The target is an FeS cluster biogenesis domain-containing protein from Lactobacillaceae. Its site is mostly loops, with a short helical stretch and a little strand alongside.

Target sequence: MELEIDAAVQAKLLSKLGPDKRVLLSYNDGVGPYSHHGLIALQVDFQIVIIAADMPMTDYEASLTTNLGTWYVKGYSTSLLDERMRLTLNTTYGTIQLSGNEMIDDNVEIVDASHNV

Starting binder, a 121-residue nanobody: QVQLVESGGGVVQPGRSLRLSCAASGFTSSIRVMGWYRQAPGKQRELVARIVIIHGATNYADSVKGRFTISRDNSKNTMYLQMNSLKPEDTAVYYCAAKSRSGRGRNILHWGQGTQVTVSS

The predicted pose of the binder on its target:
């Protein structure tokens, strides 16, 4: 599985990345340490989650090859993804879009969890 | 288009059980998550249980944990809420809800019409 990250999206990530970080393309489904557990609303979406390299990787057993290094995904979420994907910026709304054969998620949030102790 | 129809509500005494059903029809293959909301008179609608379709993982509000169980029959497009040890505080209209995925990658929230659950002596 391959993910190409457009330069505009890279610009939003660069200050959060580093050799001590890992990046997850996380299906936010209420499972695992990096998903919302509260029951405010029905919510399943993809998020870009940045964690420290020593933080848990439970459920993130699959990987993506990206132009910003290896990113990780929940193994079961790969059925919602395509073999070749892109992250692009919607300049009208300032939102990050994930696409493959068609649009997968039109509003992908960046979550920096790397400073949670 | 997704359509949701609830059934199984009623009047029961405290400590008894009810099982709610939610039948989904239409473009059900687009559904990603389903759940049960409830709304008591004068209160906001609250999510009490949800189930993620792809994995079957479930989550519950603290007020119903251990008493309510959400489940889904994979073959029938039907979601259930087993409500045990019912309390007067569980009195509400219960709504089935689903989020589906549009062809443009947006989540669309669908509601059923609601079924009344009344727990009284």
């Amino acid at each position: 599985m391959e993910l190409e990250i457009d330069a505009a999206v890279q610009a939003k990530l660069l200050s959060k990345l580093g050799p001590d970080k890992r990046v997850l393309l996380s299906y936010n489904d209420g499972v695992g340490p990096y998903s919302h557990h509260g029951l405010i609303a029905l919510q399943v979406d993809f998020q870009i989650v940045i964690i420290a390299a020593d933080m848990p990787m439970t459920d993130y057993e699959a990987s993506l090859t990206t132009n910003l290094g290896t990113w990780y995904v929940k193994g079961y979420s790969t059925s919602l993804l395509d073999e070749r994907m892109r992250l692009t910026l919607n300049t009208t709304y300032g939102t990050i879009q994930l696409s493959g054969n068609e649009m997968i998620d039109d509003n992908v949030e960046i979550v920096d969890a790397s400073h949670n102790v | 288009q997704v359509q949701l129809v609830e059934s199984g509500g009623g009047v029961v005494q405290p400590g008894r059980s009810l099982r709610l059903s939610c039948a989904a029809s239409g473009f059900t293959s687009s559904i990603r998550v389903m759940g049960w909301y409830r709304q008591a008179p004068g209160k906001q609608r609250e999510l009490v249980a949800r189930i993620v379709i792809i994995h079957g993982a479930t989550n519950y509000a603290d007020s119903v944990k251990g008493r309510f169980t959400i489940s889904r029959d994979n073959s029938k497009n039907t979601m259930y809420l087993q409500m045990n040890s019912l309390k007067p505080e569980d009195t509400a209209v219960y709504y089935c809800a689903a989020k589906s995925r549009s062809g443009r990658g947006r989540n669309i929230l669908h509601w059923g019409q609601g079924t009344q659950v009344t727990v009284s002596s």

Numbering is sequential along each chain, with no antibody scheme applied. All structures and effects on binding below were computed predictions, and none was measured.

At the start, binder V33, Y37, L47, R50 and K99 gathered around target L42, in the L39 to V44 loop. Binder R32, I54 and H55 met the helix carrying target Y76 and L80, while CDR3 reached target I104 and D106. Each design was compared with the parent sequence, meaning the best one so far.

As for A98L/R101K, the binder ended up with better predicted binding. Both swaps were in CDR3. Position 98 only grazed target L42 before and after, whereas 101 traded a hydrogen bond to the target's I104 backbone for salt bridges with D45 and D105. Binder K99 and N107 also gained contact with target Q43. Charge pairing plausibly helped, though neither swap was tested alone. This design became the parent sequence.

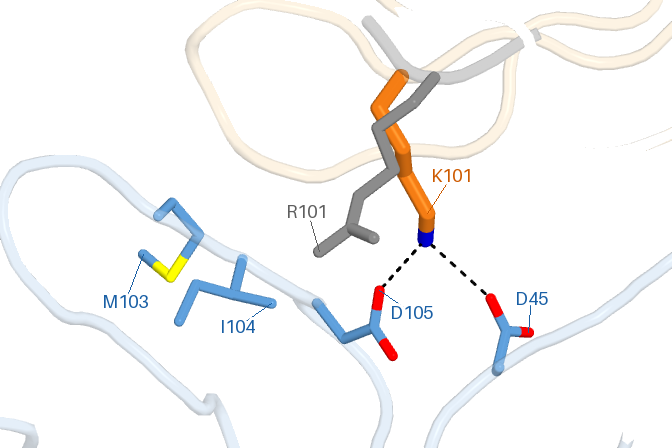
R101K, with the old side chain in gray, the new one in orange, and target D45, M103, I104 and D105 in blue. The close-ups each come from a single predicted structure, whose polar contacts are dashed; the text goes by what most predictions agree on, which may be fewer bonds.

The predicted verdict on R32F/R104W was a greatly impaired binder. In the parent sequence, R32 of CDR1 paired with target D45 and D105 and hydrogen-bonded to the V44 and I104 backbones. Phenylalanine could do none of that, and binder K101 lost its salt bridges too. CDR3 position 104 stayed marginal, so the disrupted polar network seemed the likelier cause.

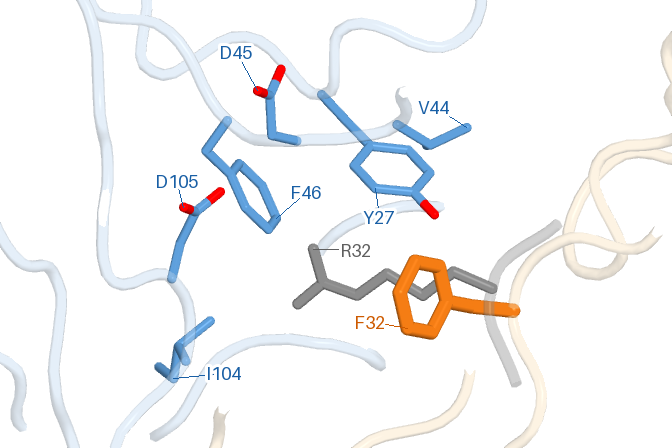
R32F among target Y27, V44, D45, I104 and D105.

With G105N, modelled affinity fell sharply. This CDR3 glycine had made a backbone-to-backbone hydrogen bond with target D106, while asparagine held no lasting contact. Binder R50 and K99 also lost bonds to the target backbone. Glycine permits tight approaches and unusual backbone angles, and the loop probably needed one or both.

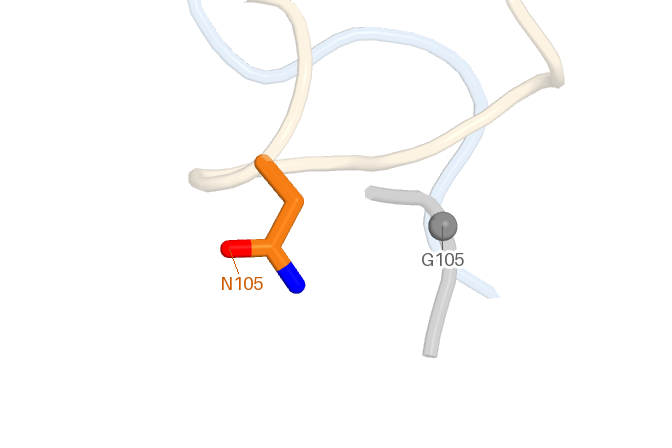
G105N, with the old binder laid onto the new pose.

Swapped into the parent sequence, I54V/K101R/R104S impaired predicted binding. Valine in CDR2 still lay against target Y27, Y76 and L80, and binder position 104 remained peripheral. Arginine at 101 bonded to target D105 and the I104 backbone but gave up D45, and binder G105 lost its bond to target D106. Those CDR3 losses may have mattered, but no single swap could be blamed.

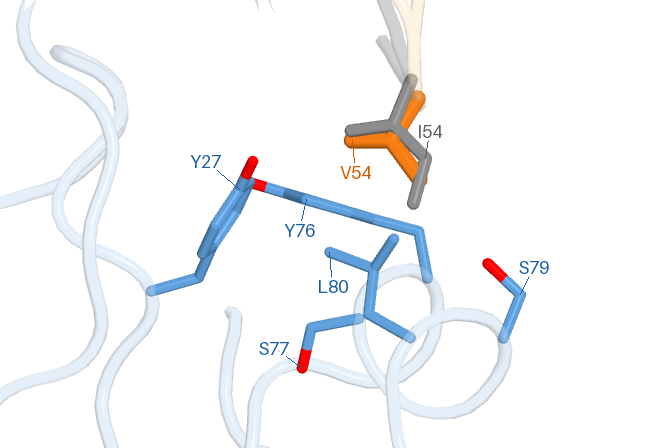
I54V beside target Y27, Y76 and L80.

For M34Y/G105S/R106N, expected binding was far weaker than the parent sequence's. CDR1 position 34 hardly reached target L42 either way. Binder positions 105 and 106 both let go of target D106, the pose shifted, and binder K99 came away from target L42. This again suggested that the end of CDR3 helped hold the binder in place.

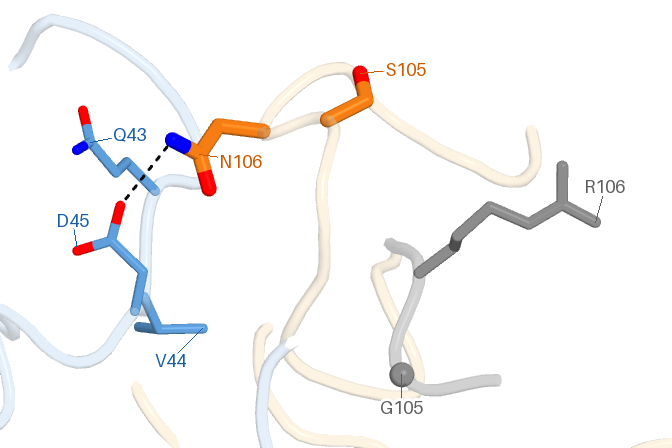
G105S/R106N near target Q43, V44 and D45, with the old binder laid onto the new pose.

As for V52W/R106N, the binder came out worse in the prediction. Tryptophan in CDR2 reached the target's D29 backbone and rested against Q43 in place of V44, while binder R50 lost its bonds to the D29 and Q43 backbones, perhaps through crowding. Asparagine at 106 also gave up most of the arginine's contact with target D106.

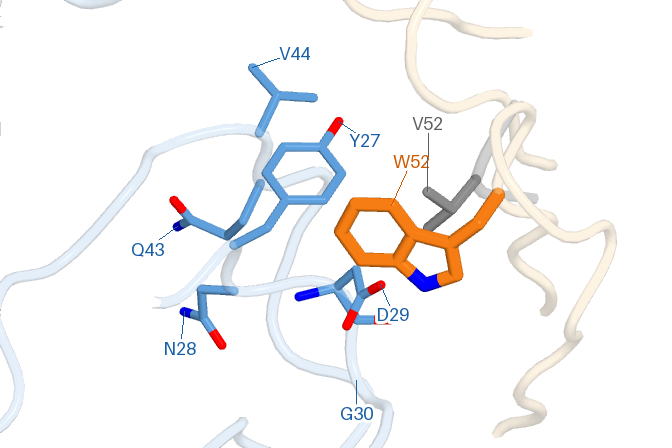
V52W next to target D29, Q43 and V44.

The computed verdict on V52Y/K101R/G103D was a much poorer binder. Tyrosine contacted target Y27, D29 and Q43, but binder R50 lost the same backbone bonds, suggesting that large rings at 52 interfered with it. In CDR3, R101 made no salt bridges, D103 found no stable partner, and G105 lost its bond to target D106. Added negative charge may also have suited that acidic loop badly.

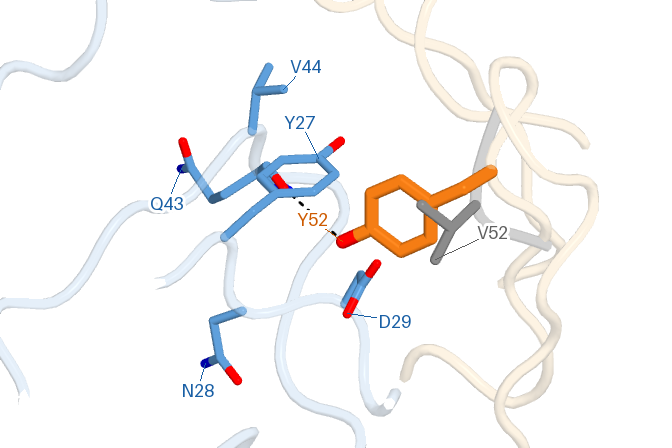
V52Y next to target Y27, D29 and Q43.

With N107L, predicted affinity rose. The CDR3 asparagine had touched target Q43 and hydrogen-bonded to D45, whereas leucine settled against V44. Binder K101 moved from target D45 and D105 to E102 and the M103 backbone. This lone swap earned the credit, probably by giving the target's valine a hydrophobic neighbour, though the rearrangement could have contributed. It was carried into the parent sequence.

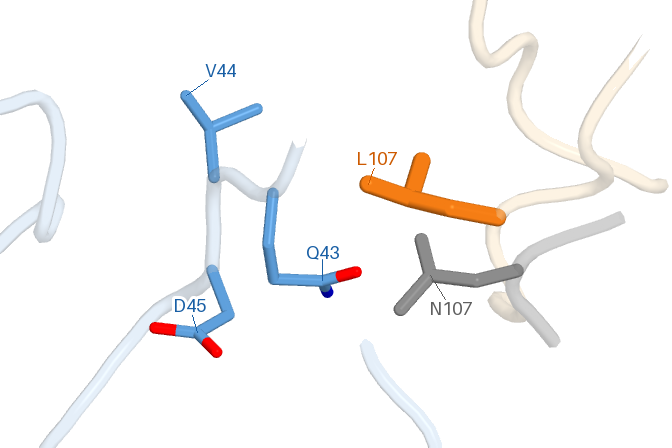
N107L beside target Q43, V44 and D45.

Introducing H55S/L107N left predicted binding about unchanged. Serine in CDR2 kept the histidine's contact with target Y76 and added a hydrogen bond to D29, while binder position 107 returned from target V44 to Q43. Since that reversal undid a helpful swap, serine may have made up the difference. The parent sequence kept H55 and L107.

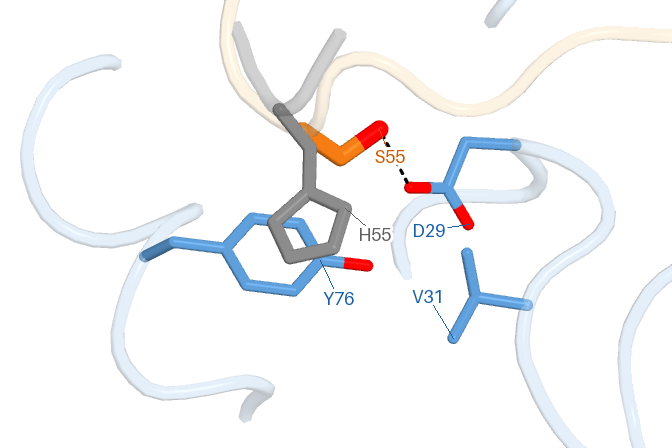
H55S with target D29, V31 and Y76.

For K99Y/G105N, binding was expected to be much weaker. Binder K99 in CDR3 had lain against target L42 and hydrogen-bonded to its backbone and to Q43, while binder G105 held target D106. The variant could not be placed reliably, so its contacts were unknown. G105N had already been very costly alone, which left the tyrosine's role unclear.

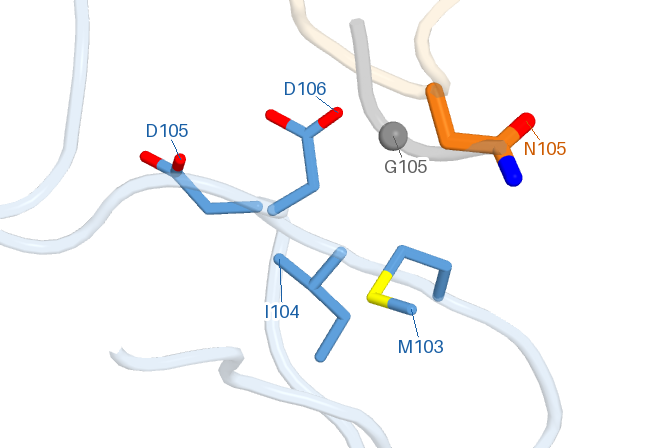
G105N with target M103, I104, D105 and D106.

As for V33A/H55S/K101L, modelled binding ended up far worse. Alanine in CDR1 still met target L42 and V44, with less hydrophobic surface to offer, and serine kept target Y76 without bonding to D29. Leucine at 101 lost the lysine's bonds to target E102 and M103. Thinner packing, lost polar contacts or both could have been responsible.

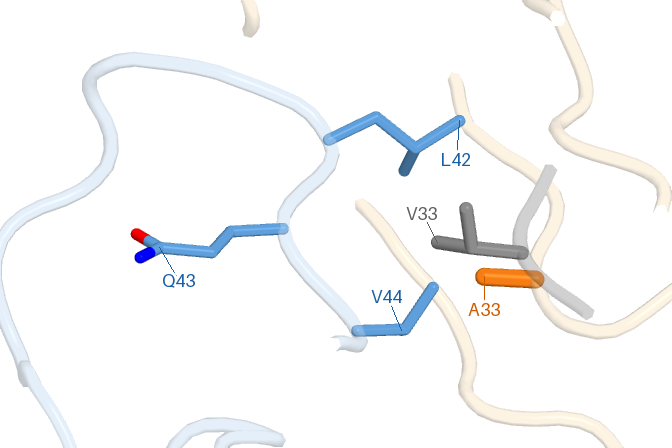
V33A against target L42, Q43 and V44.

On K101Q/R106D, the predicted verdict was an impaired binder. Glutamine lost the bonds to target E102 and M103. At binder position 106, a salt bridge gave way to an aspartate close to the target's own D106. Both swaps made CDR3 less positive, which likely matched this acidic surface poorly.

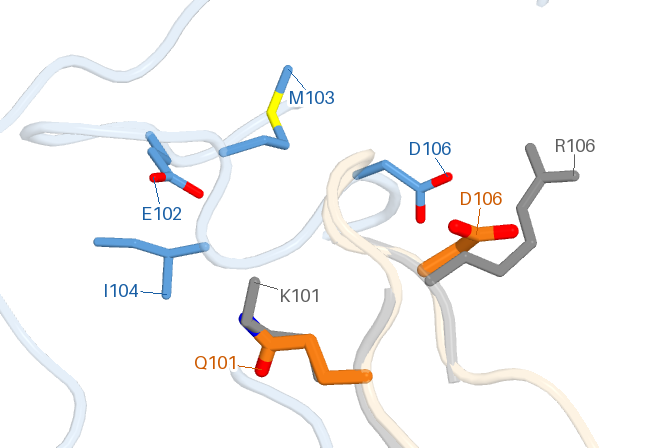
K101Q/R106D facing target E102, M103, I104 and D106.

With R32W/M34F/I54T, computed affinity dropped steeply. Binder R32 had rested on target L80, binder I54 had covered target Y27, Y76 and L80, and binder M34 had been marginal. No trustworthy pose emerged, so contacts could not explain the loss. Extra bulk in CDR1 and a smaller, more polar residue at 54 were both suspects.

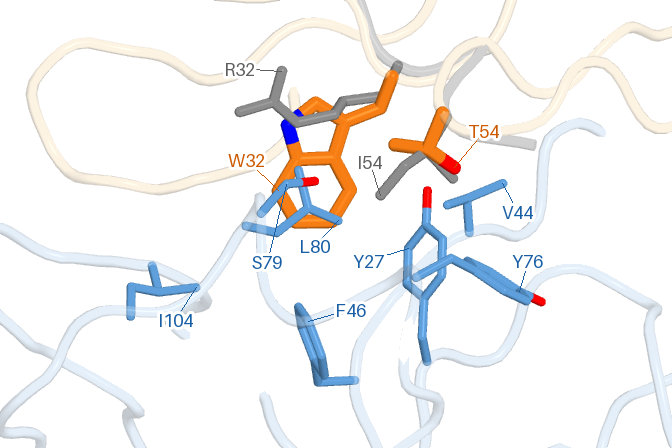
R32W/I54T with target Y27, V44, Y76 and L80.

Swapped into the parent sequence, V33Y/R50H severely impaired predicted binding. Binder V33 had fitted against target L42 and V44, and R50 of CDR2 had bonded to the target's D29, A41 and Q43 backbones. This design also lacked a dependable pose. Tyrosine may have been too large, and histidine lacks arginine's reach and spread of hydrogen-bond donors.

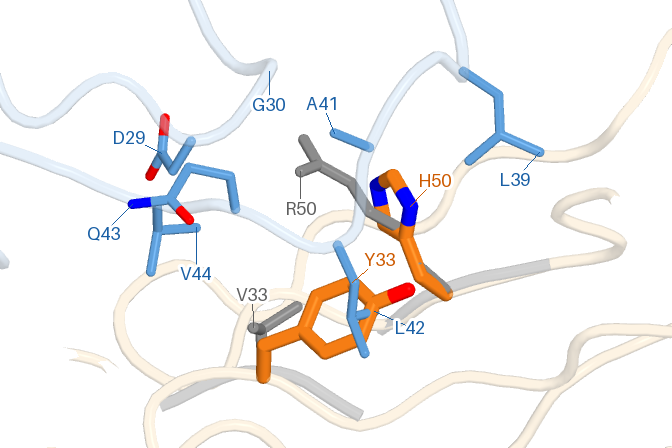
V33Y/R50H laid onto the earlier design's pose, near target D29, A41, L42, Q43 and V44.

For R50Q/L98I/R106G, expected binding was weaker than the parent sequence's. Glutamine stayed against target L39 but lost the arginine's backbone bonds, and binder position 98 remained marginal. Glycine at 106 removed the salt bridge to target D106, and the neighbouring binder G105 lost its bond too. Losing either arginine could have accounted for the decline.

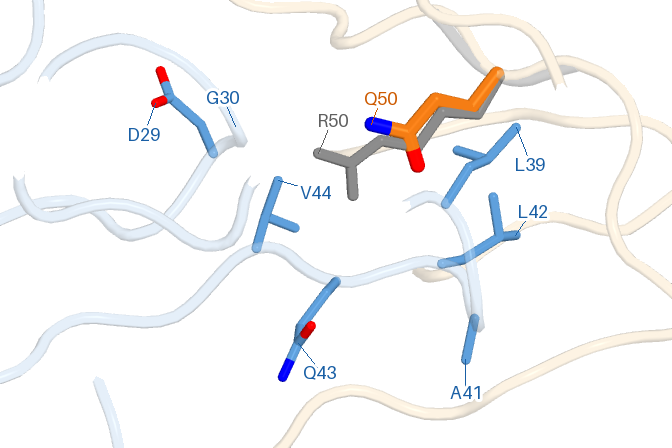
R50Q among target D29, L39, A41 and Q43.

As for I54V/H55S/K99T, the binder was predicted to fare far worse. The pose moved, both CDR2 positions left the target helix, and threonine bonded to target Y27 in place of L42 and Q43. Binder R50 lost contacts as well. Since V54 and S55 had each stayed on the helix in other designs, suspicion fell on K99T, although it was not isolated.

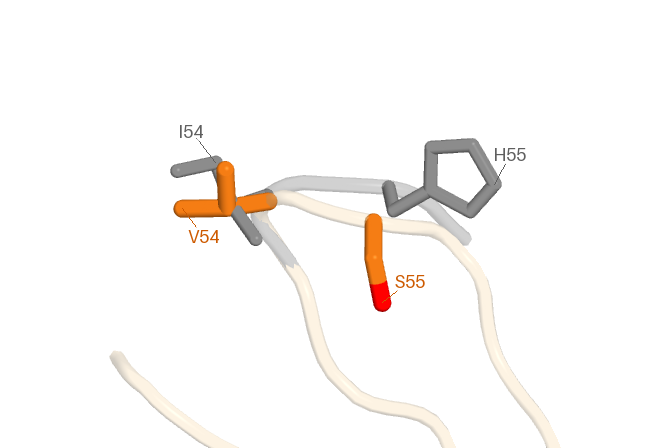
I54V/H55S, with the old binder laid onto the new pose.

The predicted verdict on R32L/H55S/K101R was an improved binder. Position 32 moved from target L80 to V44, a natural partner for leucine. Arginine at 101 took over target L80, lying against it and bonding to its backbone, in place of the lysine's links to E102 and M103. Serine kept target Y76 and bonded to D29, and binder G103 and G105 gained backbone bonds to target M103. H55S and K101R had both appeared in losing designs, so any benefit from them may have depended on context. All three swaps entered the parent sequence.

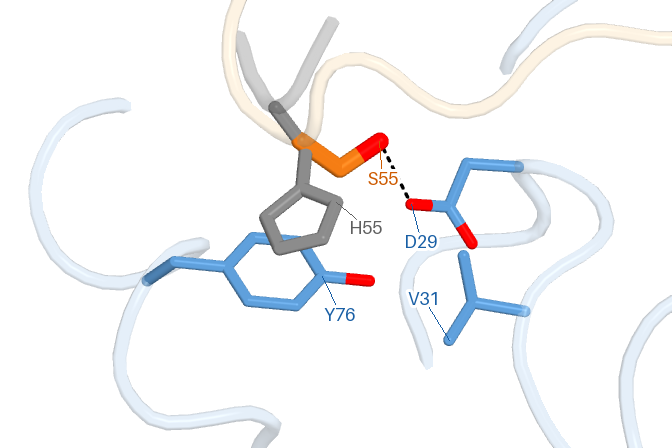
H55S beside target D29, V31 and Y76.

With R104F, predicted affinity stayed about where it was. Arginine and phenylalanine alike only brushed target M103 and D106, so this CDR3 side chain apparently contributed little. The swap was not kept.

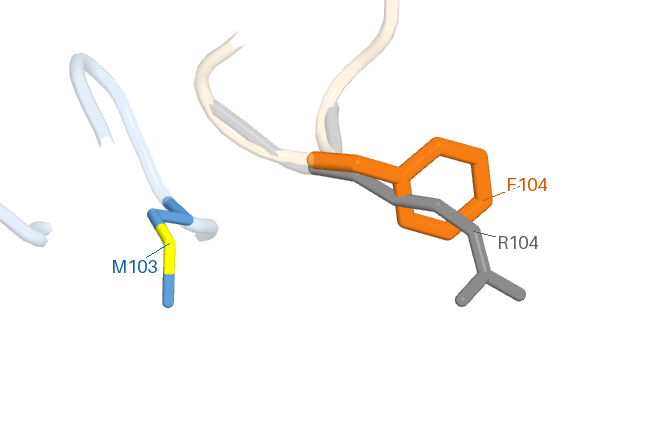
R104F near target M103.

The best design overall carried R32L/H55S/A98L/N107L, with position 101 back at its starting arginine. Its predicted binding was far better than the start's, and its interface was modelled with confidence.

Final sequence: QVQLVESGGGVVQPGRSLRLSCAASGFTSSILVMGWYRQAPGKQRELVARIVIISGATNYADSVKGRFTISRDNSKNTMYLQMNSLKPEDTAVYYCALKSRSGRGRLILHWGQGTQVTVSS

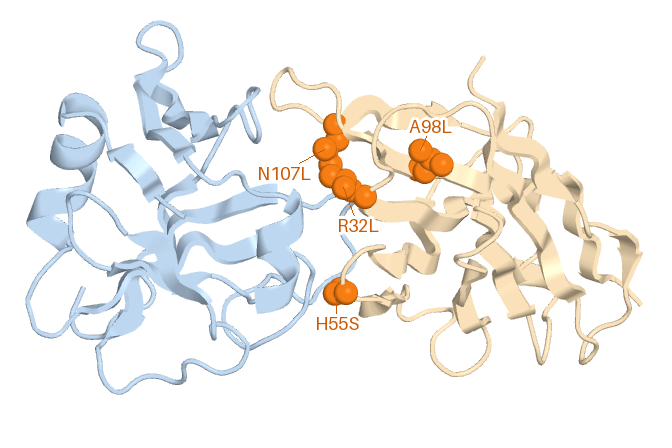
The whole final complex, with the target in pale blue, the binder in pale orange, and side chains that differ from the start as orange spheres.

For this target, the predictions favored hydrophobic cover over the L39 to V44 loop, supplied by binder L32, V33, Y37, L47 and L107. Only the leucine at 107 was shown to help on its own. Around that patch they favored long hydrogen-bond donors reaching the target backbone: binder R50 to target D29 and Q43, binder K99 to target L42, and binder R101 to target L80. At the helix, they favored hydrophobic binder I54 beside a small polar S55 able to reach target D29. Along the target's acidic E102 to D106 loop, they favored glycine at binder 105 for backbone pairing, with weaker evidence for glycine at 103, and arginine at binder 106 for charge pairing.

The clearest thing to avoid was replacing binder G105. Designs also did worse with aromatic rings at binder 32, 33 or 52, replacements for R50 or K99, or acidic residues at 103 or 106, though those swaps always came with others. Binder position 104 looked the most forgiving.